# Side-chain edits in a minibinder against a Vibrio DUF2913 family protein

The target was a DUF2913 family protein from Vibrio.

Target sequence: MGKNFKHYQALDGLVTSALLALYCTMSQKGGFWTTQRRNEQLVKFIKPTLKKVQFATCKNEIRAMIGIGRRATGNLEQKLWEVNAMNLAYRARFTPADELYIMLNALYEQHQFSSMLENAEEAMEIDTLYMKAKSVENGFDADNNQIKPLTVAVKTQRLDTLIQAVQANGVYRVDIDSVDEQQVNHLLLHRISSPPANEGITRSQAPSLDTVNSHDETFA

Starting binder sequence: NRKKKILELVEEALKKVEHPEDKEELEEIEEEAKTNDDLQDIIQVVLEAYERTAEKMNNSKNKKRIKEYQKLLAFLADIGFEVKDLIKKR

Here is the predicted structure of the unmutated complex.
């Protein structure tokens, strides 16, 4: 689940940037753009991304794209739009469960709260949110709608900051269920609204995408 | 807030674009940016407007219209790169 999301982020960033770069170049130069001319421009943009660490999860896709753009009968623009449609379909299936993982990533990036599924063999670390895999799974129905509050355990001296950050995403309301003698806070995350099925990501802040901005300016 | 620059670019473009069809493309982007906080949704609306405009330009034989499409594409580029920059920073 986390690996698939990171792959999706990298691939979406590559595809949308490549299409932007193509159309920017077309607006600069004008004229009629054959499929072959578009292919050549797209390969020029995409090939350097093979060397970039942020696209390491997409090397096979990048090589396939380059191959399509180099064939006399290839249509790389069409391929990129097909991949974009697949990425849209993947994102459209984002569910309340997916919103949880996106919020957890934001907490890490913006507030340095790590998160993980509970592992019986690991001791709790400070500023790390722990959830049981079964609690996450049992909190959602077959259509991935949240049916129970999610339980989170955390040791932190920044509890107020954490609660404010979670609630600022607009998806959850946080209750403190208990605080034990070991200063472990047991929180309940209540979903504020019930979205229709397949609406996925809603009001959360978009994660920072580490995409390569290698396309040229659009000036003639 | 984060979308303020995007909306400024769209409003600037709306002042300079004359053709009603081209204004409609920009108004769709403006509405999406006003009503949706998800930058991933906003970039998709921009890309779709961009693709439609590029195809219209590529298929047009009217020199005045081609220049108008090029102008719209330039504004769409500015908007699209701003959205991409915001996605990258967050």
């Amino acid at each position: 689940m986390g690996k698939n999301f990171k792959h999706y982020q990298a691939l979406d960033g590559l595809v949308t940037s490549a299409l932007l770069a193509l159309y920017c170049t077309m607006s600069q130069k004008g004229g009629f753009w054959t499929t072959q001319r578009r292919n050549e421009q797209l390969v020029k943009f995409i090939k350097p991304t093979l060397k970039k660490v942020q696209f390491a999860t997409c090397k096979n896709e990048i090589r396939a794209m380059i191959g399509i753009g180099r064939r006399a009968t290839g249509n790389l623009e069409q391929k990129l739009w097909e991949v974009n449609a697949m990425n849209l379909a993947y994102r459209a299936r984002f569910t309340p469960a997916d919103e949880l993982y996106i919020m957890l990533n934001a907490l890490y990036e913006q507030h340095q709260f790590s998160s993980m599924l509970e592992n019986a063999e690991e001791a709790m670390e400070i500023d790390t949110l722990y959830m049981k895999a079964k609690s996450v799974e049992n909190g959602f129905d077959a259509d991935n709608n949240q049916i129970k509050p999610l339980t989170v355990a955390v040791k932190t001296q920044r509890l107020d900051t954490l609660i404010q950050a979670v609630q600022a995403n607009g998806v959850y309301r946080v209750d403190i269920d208990s605080v034990d003698e070991q200063q472990v806070n047991h929180l309940l995350l209540h979903r504020i609204s019930s979205p229709p099925a397949n609406e996925g990501i809603t009001r959360s802040q978009a994660p920072s995408l580490d995409t390569v901005n290698s396309h040229d300016e659009t000036f003639a | 807030n984060r979308k303020k620059k995007i909306l400024e670019l769209v409003e600037e473009a709306l002042k300079k674009v004359e053709h009603p069809e081209d204004k409609e493309e920009l108004e769709e982007i403006e509405e999406e940016a006003k009503t949706n906080d998800d930058l991933q949704d906003i970039i998709q609306v921009v890309l779709e407007a961009y693709e439609r405009t590029a195809e219209k330009m590529n298929n047009s034989k009217n020199k005045k219209r081609i220049k108008e499409y090029q102008k719209l594409l330039a504004f769409l580029a500015d908007i699209g790169f701003e959205v991409k920059d915001l996605i990258k920073k967050r």

All structures and binding effects here were predicted rather than measured, and experiments might show otherwise.

## 1. p.Leu47Ile

Leu47, on the binder's third helix, lay against target Thr16, Leu19 and Leu20. Its replacement with isoleucine was computed to be highly unfavorable, and the starting design was retained. The variant could not be placed reliably on the target. Since the two side chains are isomers, shape was the likely cause: isoleucine branches next to the backbone, which restricts its fit in a helix.

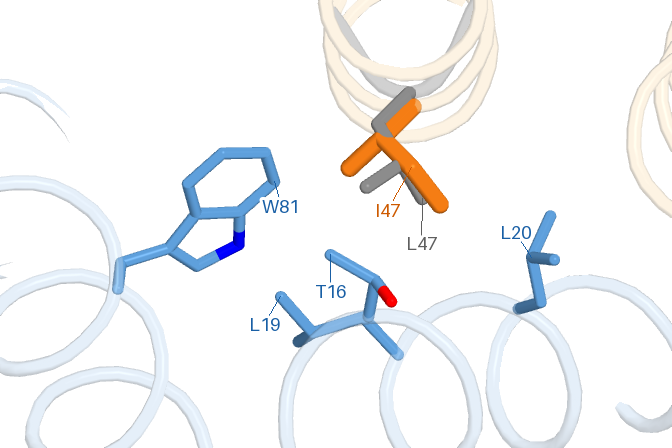
The p.Leu47Ile variant overlaid on the earlier pose, with the old side chain gray, the new one orange, and target Thr16, Leu19, Leu20 and Trp81 blue. These views use one predicted model apiece and draw its polar contacts as dashes; some don't hold up in repeat predictions, and the text doesn't count them.

## 2. p.Ile43Lys

Binder Ile43, on the same helix, only grazed target Leu20. With lysine there, the variant was far superior by the score and became the best design so far.

Lys43 formed a salt bridge with target Asp12 and both hydrogen-bonded to and rested against Thr16. The binder shifted, its Gln40 gaining a hydrogen bond to target Asp12 and its Asp41 losing a salt bridge to target Arg91. A long, positively charged side chain probably suited this polar patch better than an underused hydrophobic one.

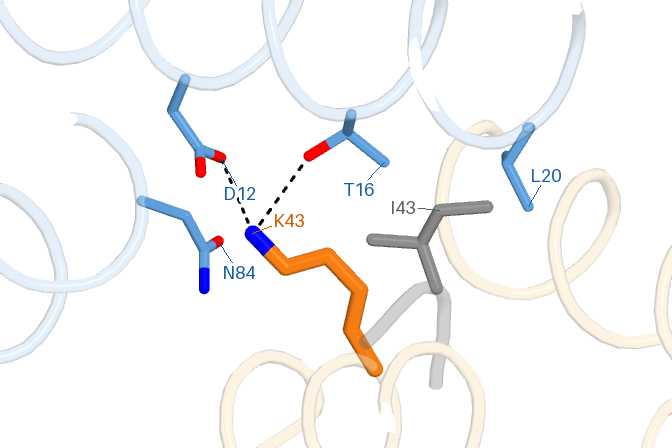
The p.Ile43Lys edit beside target Asp12, Thr16, Leu20 and Asn84.

## 3. p.Glu51Arg and p.Arg90Gln

Binder Glu51 touched target Tyr23 and Trp81 and lay near Glu77. The binder's terminal Arg90 sat near target Arg91 and made a backbone hydrogen bond to target Gln110. Together, the edits were expected to enhance affinity, and both were carried forward.

In an adjusted pose, Arg51 kept both aromatic contacts, while Gln90 met target Ala168 and Asn169. Each edit removed a pairing of like charges, a plausible benefit, although their contributions could not be separated.

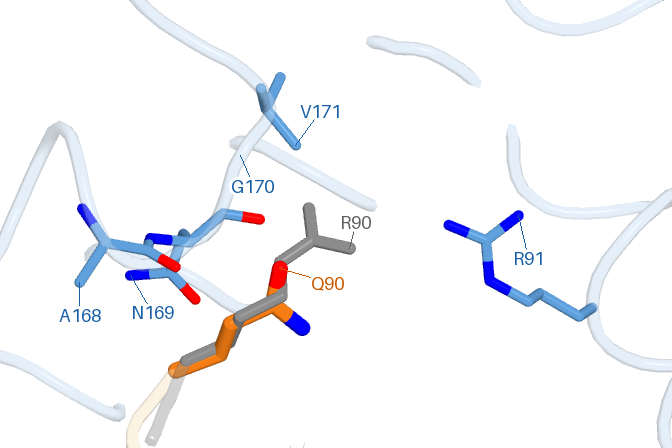
The p.Arg90Gln edit with target Arg91, Ala168 and Asn169.

## 4. p.Leu47Lys and p.Glu55Lys

Lysines replaced binder Leu47, now against target Leu20 and Trp81, and binder Glu55, which paired with target Arg38 near Glu77. The variant was far inferior by the score to the best design so far and was dropped. No dependable binding arrangement emerged. A charge among hydrophobic residues, repulsion from target Arg38, or both could have been responsible.

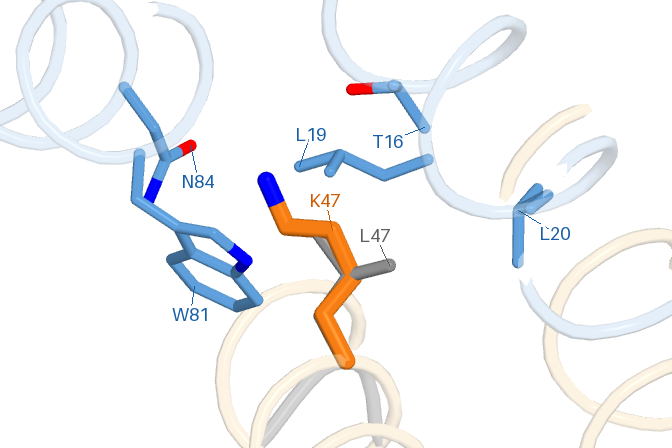
The p.Leu47Lys edit superimposed on the earlier pose, among target Thr16, Leu19, Leu20 and Trp81.

## 5. p.Gly80Tyr and p.Gln90Glu

Gly80, on the binder's fourth helix, had marginal contact with target Leu20, and binder Gln90 rested on target Ala168 and Asn169. These edits were expected to reduce affinity greatly, and neither was kept.

Tyr80 reached target Leu20, but Glu90 nearly lost contact with its partners. The binder moved, breaking the hydrogen bonds from its Gln40 and Lys43 to target Asp12 and Thr16. The added ring may have displaced it, though the new charge could also have mattered.

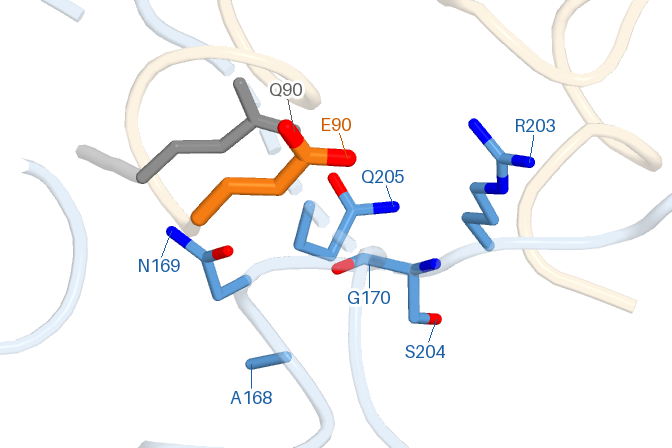
The p.Gln90Glu edit near target Ala168, Asn169 and Arg203.

## 6. p.Ala54Trp and p.Ala77Tyr

Binder Ala54 sat against target Tyr23, while binder Ala77 brushed target Cys24. Placing aromatic residues at both sites was computed to be strongly unfavorable, so the alanines stayed. The resulting complex was too uncertain to assign contacts. Probably at least one site lacked room for a large ring.

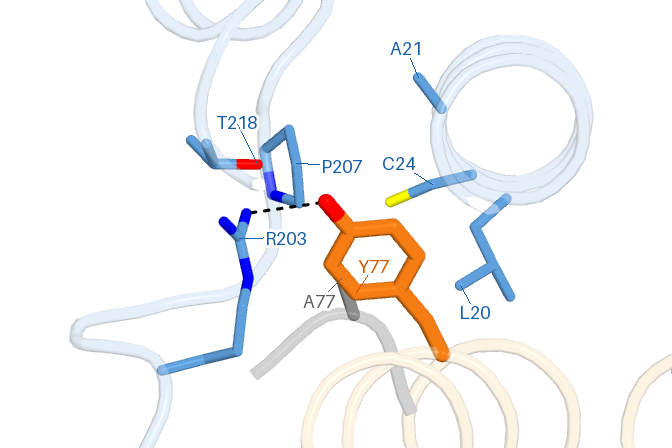
The p.Ala77Tyr edit with target Leu20, Ala21 and Cys24.

## 7. p.Glu55Asp and p.Leu73Phe

Binder Glu55 formed a salt bridge with target Arg38, and binder Leu73 leaned on target Ser27. Shortening the acid and enlarging the hydrophobic residue gave a variant much inferior by the score, which was set aside.

Both new residues kept those partners. However, the pose changed, and binder Tyr50, Met57 and Gln70 lost interactions with target Cys24, Met26 and Ser27, respectively. Accommodating either edit may have disturbed the neighboring fit.

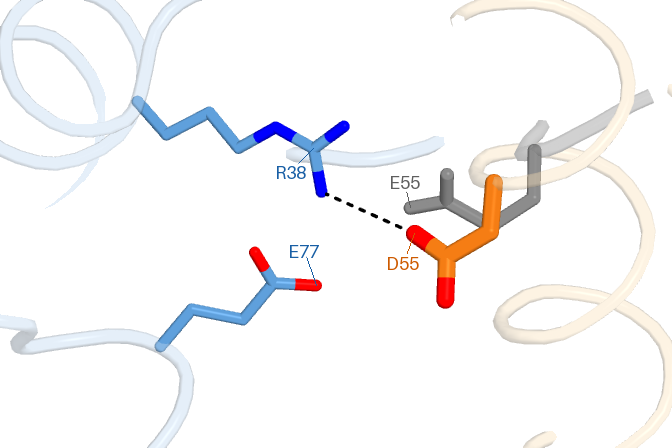
The p.Glu55Asp edit alongside target Arg38 and Glu77.

## 8. p.Lys43Leu and p.Asn58Phe

Binder Lys43 engaged target Asp12 and Thr16. Binder Asn58 lay against the target loop at Phe32 and Trp33, hydrogen-bonding to the latter's backbone. The double edit was expected to reduce affinity sharply and was not adopted.

Leu43 and Phe58 preserved the packing but lost the salt bridge and hydrogen bonds. As the binder shifted, its Gln40 also parted from target Asp12 and Arg91. The lost polar interactions probably contributed, but neither edit could be blamed alone.

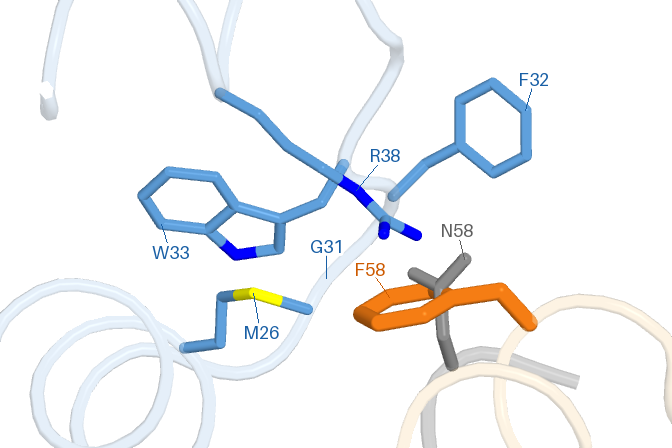
The p.Asn58Phe edit beside target Gly31, Phe32 and Trp33.

## 9. p.Tyr50Ala

Binder Tyr50, in the third helix, contacted target Leu20 and Tyr23 and hydrogen-bonded to the backbone of Cys24. Trimming it to alanine was computed to be favorable, making this variant the best design so far.

Ala50 touched only target Tyr23, but the binder resettled. Its Ala54, Gln70 and Leu73 gained contacts with target Met26, Gly30 and Tyr23, respectively, while its Arg51 left Tyr23. Removing the ring apparently let the surrounding surfaces fit better, outweighing the contacts surrendered.

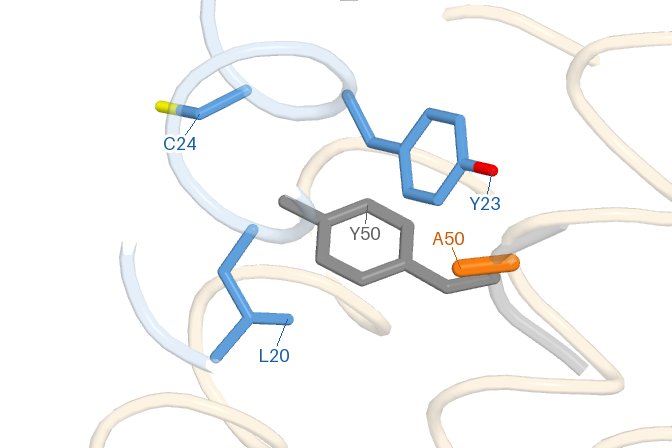
The p.Tyr50Ala edit facing target Leu20, Tyr23 and Cys24.

## 10. p.Leu47Phe

Binder Leu47 still lay against target Leu20 and Trp81. Phenylalanine left the score essentially unchanged, and leucine was retained. The ring additionally reached target Thr16 and Leu19, while binder Lys43 lost its packing against Thr16. This site seemed to accept hydrophobic residues of different sizes if they branched farther from the backbone than isoleucine.

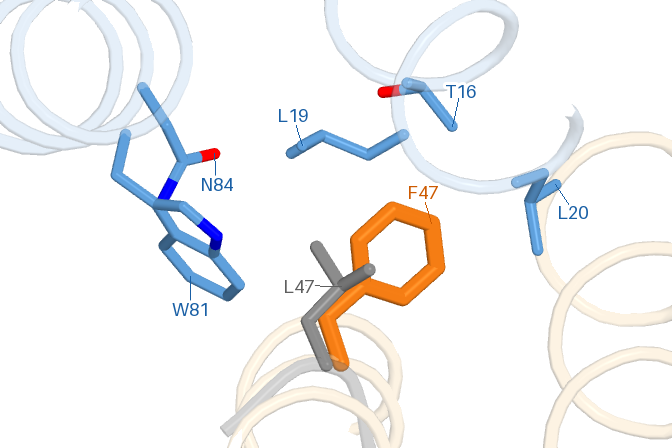
The p.Leu47Phe edit among target Thr16, Leu19, Leu20 and Trp81.

## 11. p.Arg51Met

Binder Arg51 rested on target Trp81. The change to methionine was computed to be neutral and was not kept. Met51 touched both target Tyr23 and Trp81, suggesting that a long side chain could serve here without a positive charge.

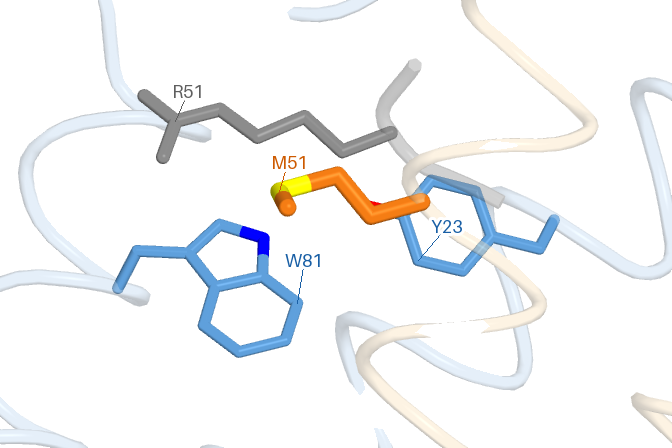
The p.Arg51Met edit with target Tyr23 and Trp81.

## 12. p.Phe81Tyr

Phe81, on the binder's fourth helix, contacted target Leu20. Adding a hydroxyl was expected to leave affinity about the same, so phenylalanine stayed. Tyr81 kept that contact, reached target Cys24 and hydrogen-bonded to the backbone of Ala21. The new bond may only have repaid the cost of removing water from the hydroxyl.

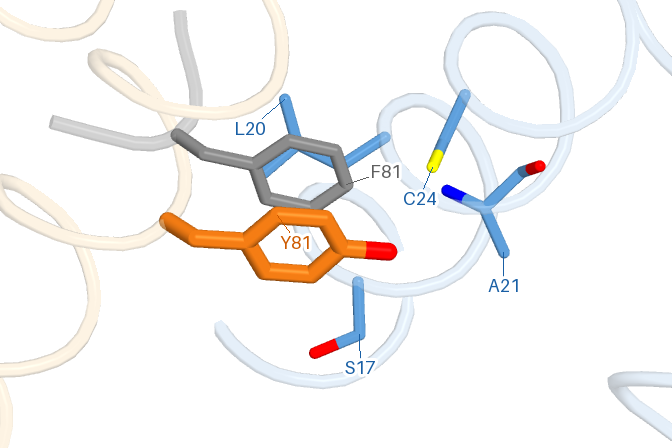
The p.Phe81Tyr edit near target Ser17, Leu20, Ala21 and Cys24.

## 13. p.Ala74Asn and p.Lys84Asn

Binder Ala74 scarcely reached target Ser27, and binder Lys84 lay along target Thr16 and Ser17. With asparagine at both positions, the variant scored about level with the best design so far and did not replace it. Asn74 hydrogen-bonded to target Ser27, and Asn84 to target Thr16 and Ser17. These bonds perhaps offered little over those the same groups could make with water.

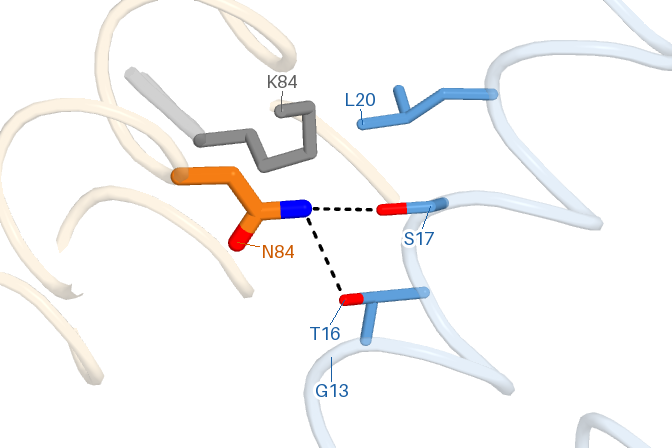
The p.Lys84Asn edit beside target Gly13, Thr16, Ser17 and Leu20.

## 14. p.Asn58Thr

Binder Asn58 touched target Phe32 and Trp33 and bonded to the Trp33 backbone. Threonine made little difference to predicted affinity and was not carried forward. It lost the packing against Trp33 but preserved the Phe32 contact and the hydrogen bond, consistent with a preference for a small polar residue beside this loop.

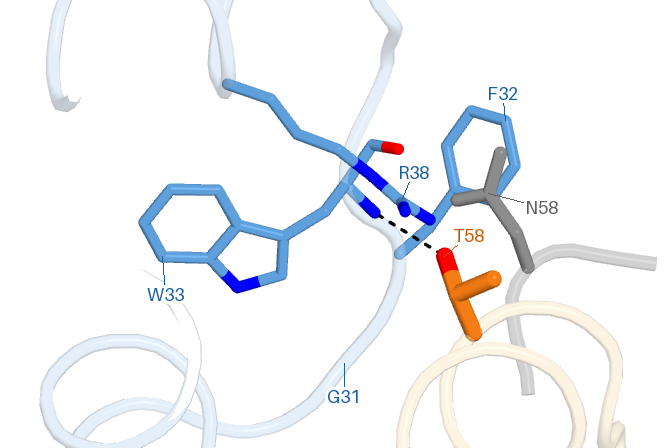
The p.Asn58Thr edit with target Gly31, Phe32, Trp33 and Arg38.

## 15. p.Glu48Leu

Binder Glu48, in the third helix, leaned against target Trp81. Leucine was comparable by the score, and glutamate remained. Leu48 made the same contact, which probably depended on the hydrocarbon portion that both side chains offered.

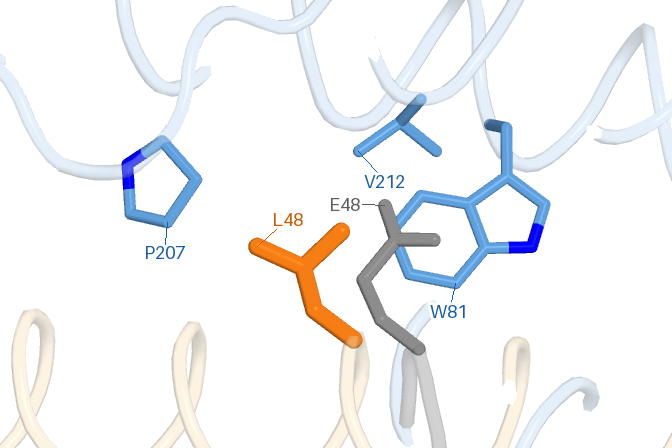
The p.Glu48Leu edit near target Trp81, Pro207 and Val212.

## 16. p.Lys43Tyr and p.Ala74Tyr

Tyrosines replaced binder Lys43, the partner of target Asp12 and Thr16, and binder Ala74, at the fringe of target Ser27. The net effect was computed to be neutral, and neither edit was retained.

In a shifted pose, Tyr43 lay against target Thr16 and Tyr74 reached target Phe219. The salt bridge to target Asp12 disappeared, as did that between binder Glu55 and target Arg38. New packing may have offset these losses, so neither bridge appeared indispensable.

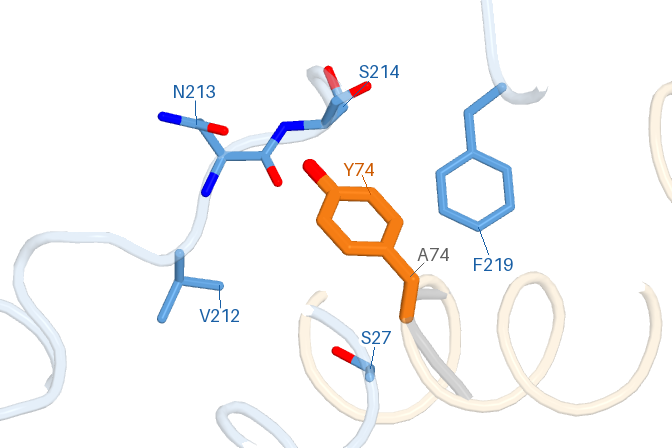
The p.Ala74Tyr edit with target Ser27, Val212 and Phe219, the old binder overlaid on the new pose.

## 17. p.Gln70Ser and p.Phe81Ile

Binder Gln70 touched target Ser27 and Gly30 and hydrogen-bonded to the Ser27 backbone, while binder Phe81 met target Leu20. The smaller pair was expected to have little effect on affinity and was not adopted. Although the binder moved, Ser70 kept the hydrogen bond and Ile81 the Leu20 contact, which may have been the main roles of these positions.

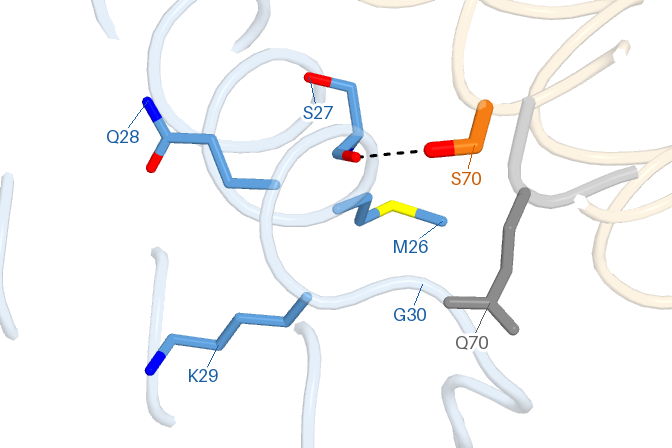
The p.Gln70Ser edit beside target Met26 through Gly30.

## The final design and what the predictions favor

Variant 9 was the best overall and was far superior by the score to the starting design. It carried p.Ile43Lys, p.Tyr50Ala, p.Glu51Arg and p.Arg90Gln, and its interface was predicted with confidence.

Final binder sequence: NRKKKILELVEEALKKVEHPEDKEELEEIEEEAKTNDDLQDIKQVVLEAARRTAEKMNNSKNKKRIKEYQKLLAFLADIGFEVKDLIKKQ

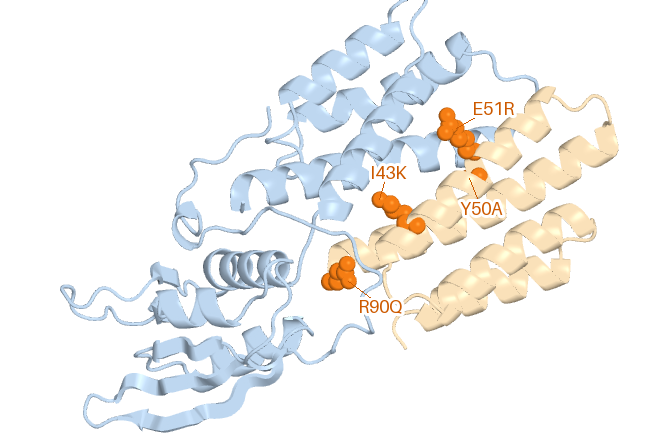
The final complex, with the target pale blue, the binder pale orange and the side chains that differ from the start as orange spheres.

The predictions favored a close-fitting, largely hydrophobic center on the binder's third and fourth helices. Binder position 47 suited leucine or phenylalanine against target Leu20 and Trp81. Alanine was preferred to tyrosine at binder position 50, and alanines at 54 and 77 fitted against target Tyr23, Met26 and Cys24. Binder positions 48 and 81 were more permissive, and 51 accepted arginine or methionine.

Around this center, the predictions favored complementary polar groups: binder Lys43 at target Asp12 and Thr16, and asparagine or threonine at binder position 58 for the target Trp33 backbone. The final model also paired binder Glu55 with target Arg38, and binder Asp38 and Asp41 with target Arg91, though no variant isolated their value.

The clearest choice to avoid in the binder was isoleucine at 47 or 43. Paired edits also argued against lysines at 47 and 55, large rings at 54 and 77, and hydrophobic residues at both 43 and 58, as well as Tyr80 with Glu90 and Asp55 with Phe73. Extra contacts alone did not reliably improve predicted binding, and overall fit appeared to matter more.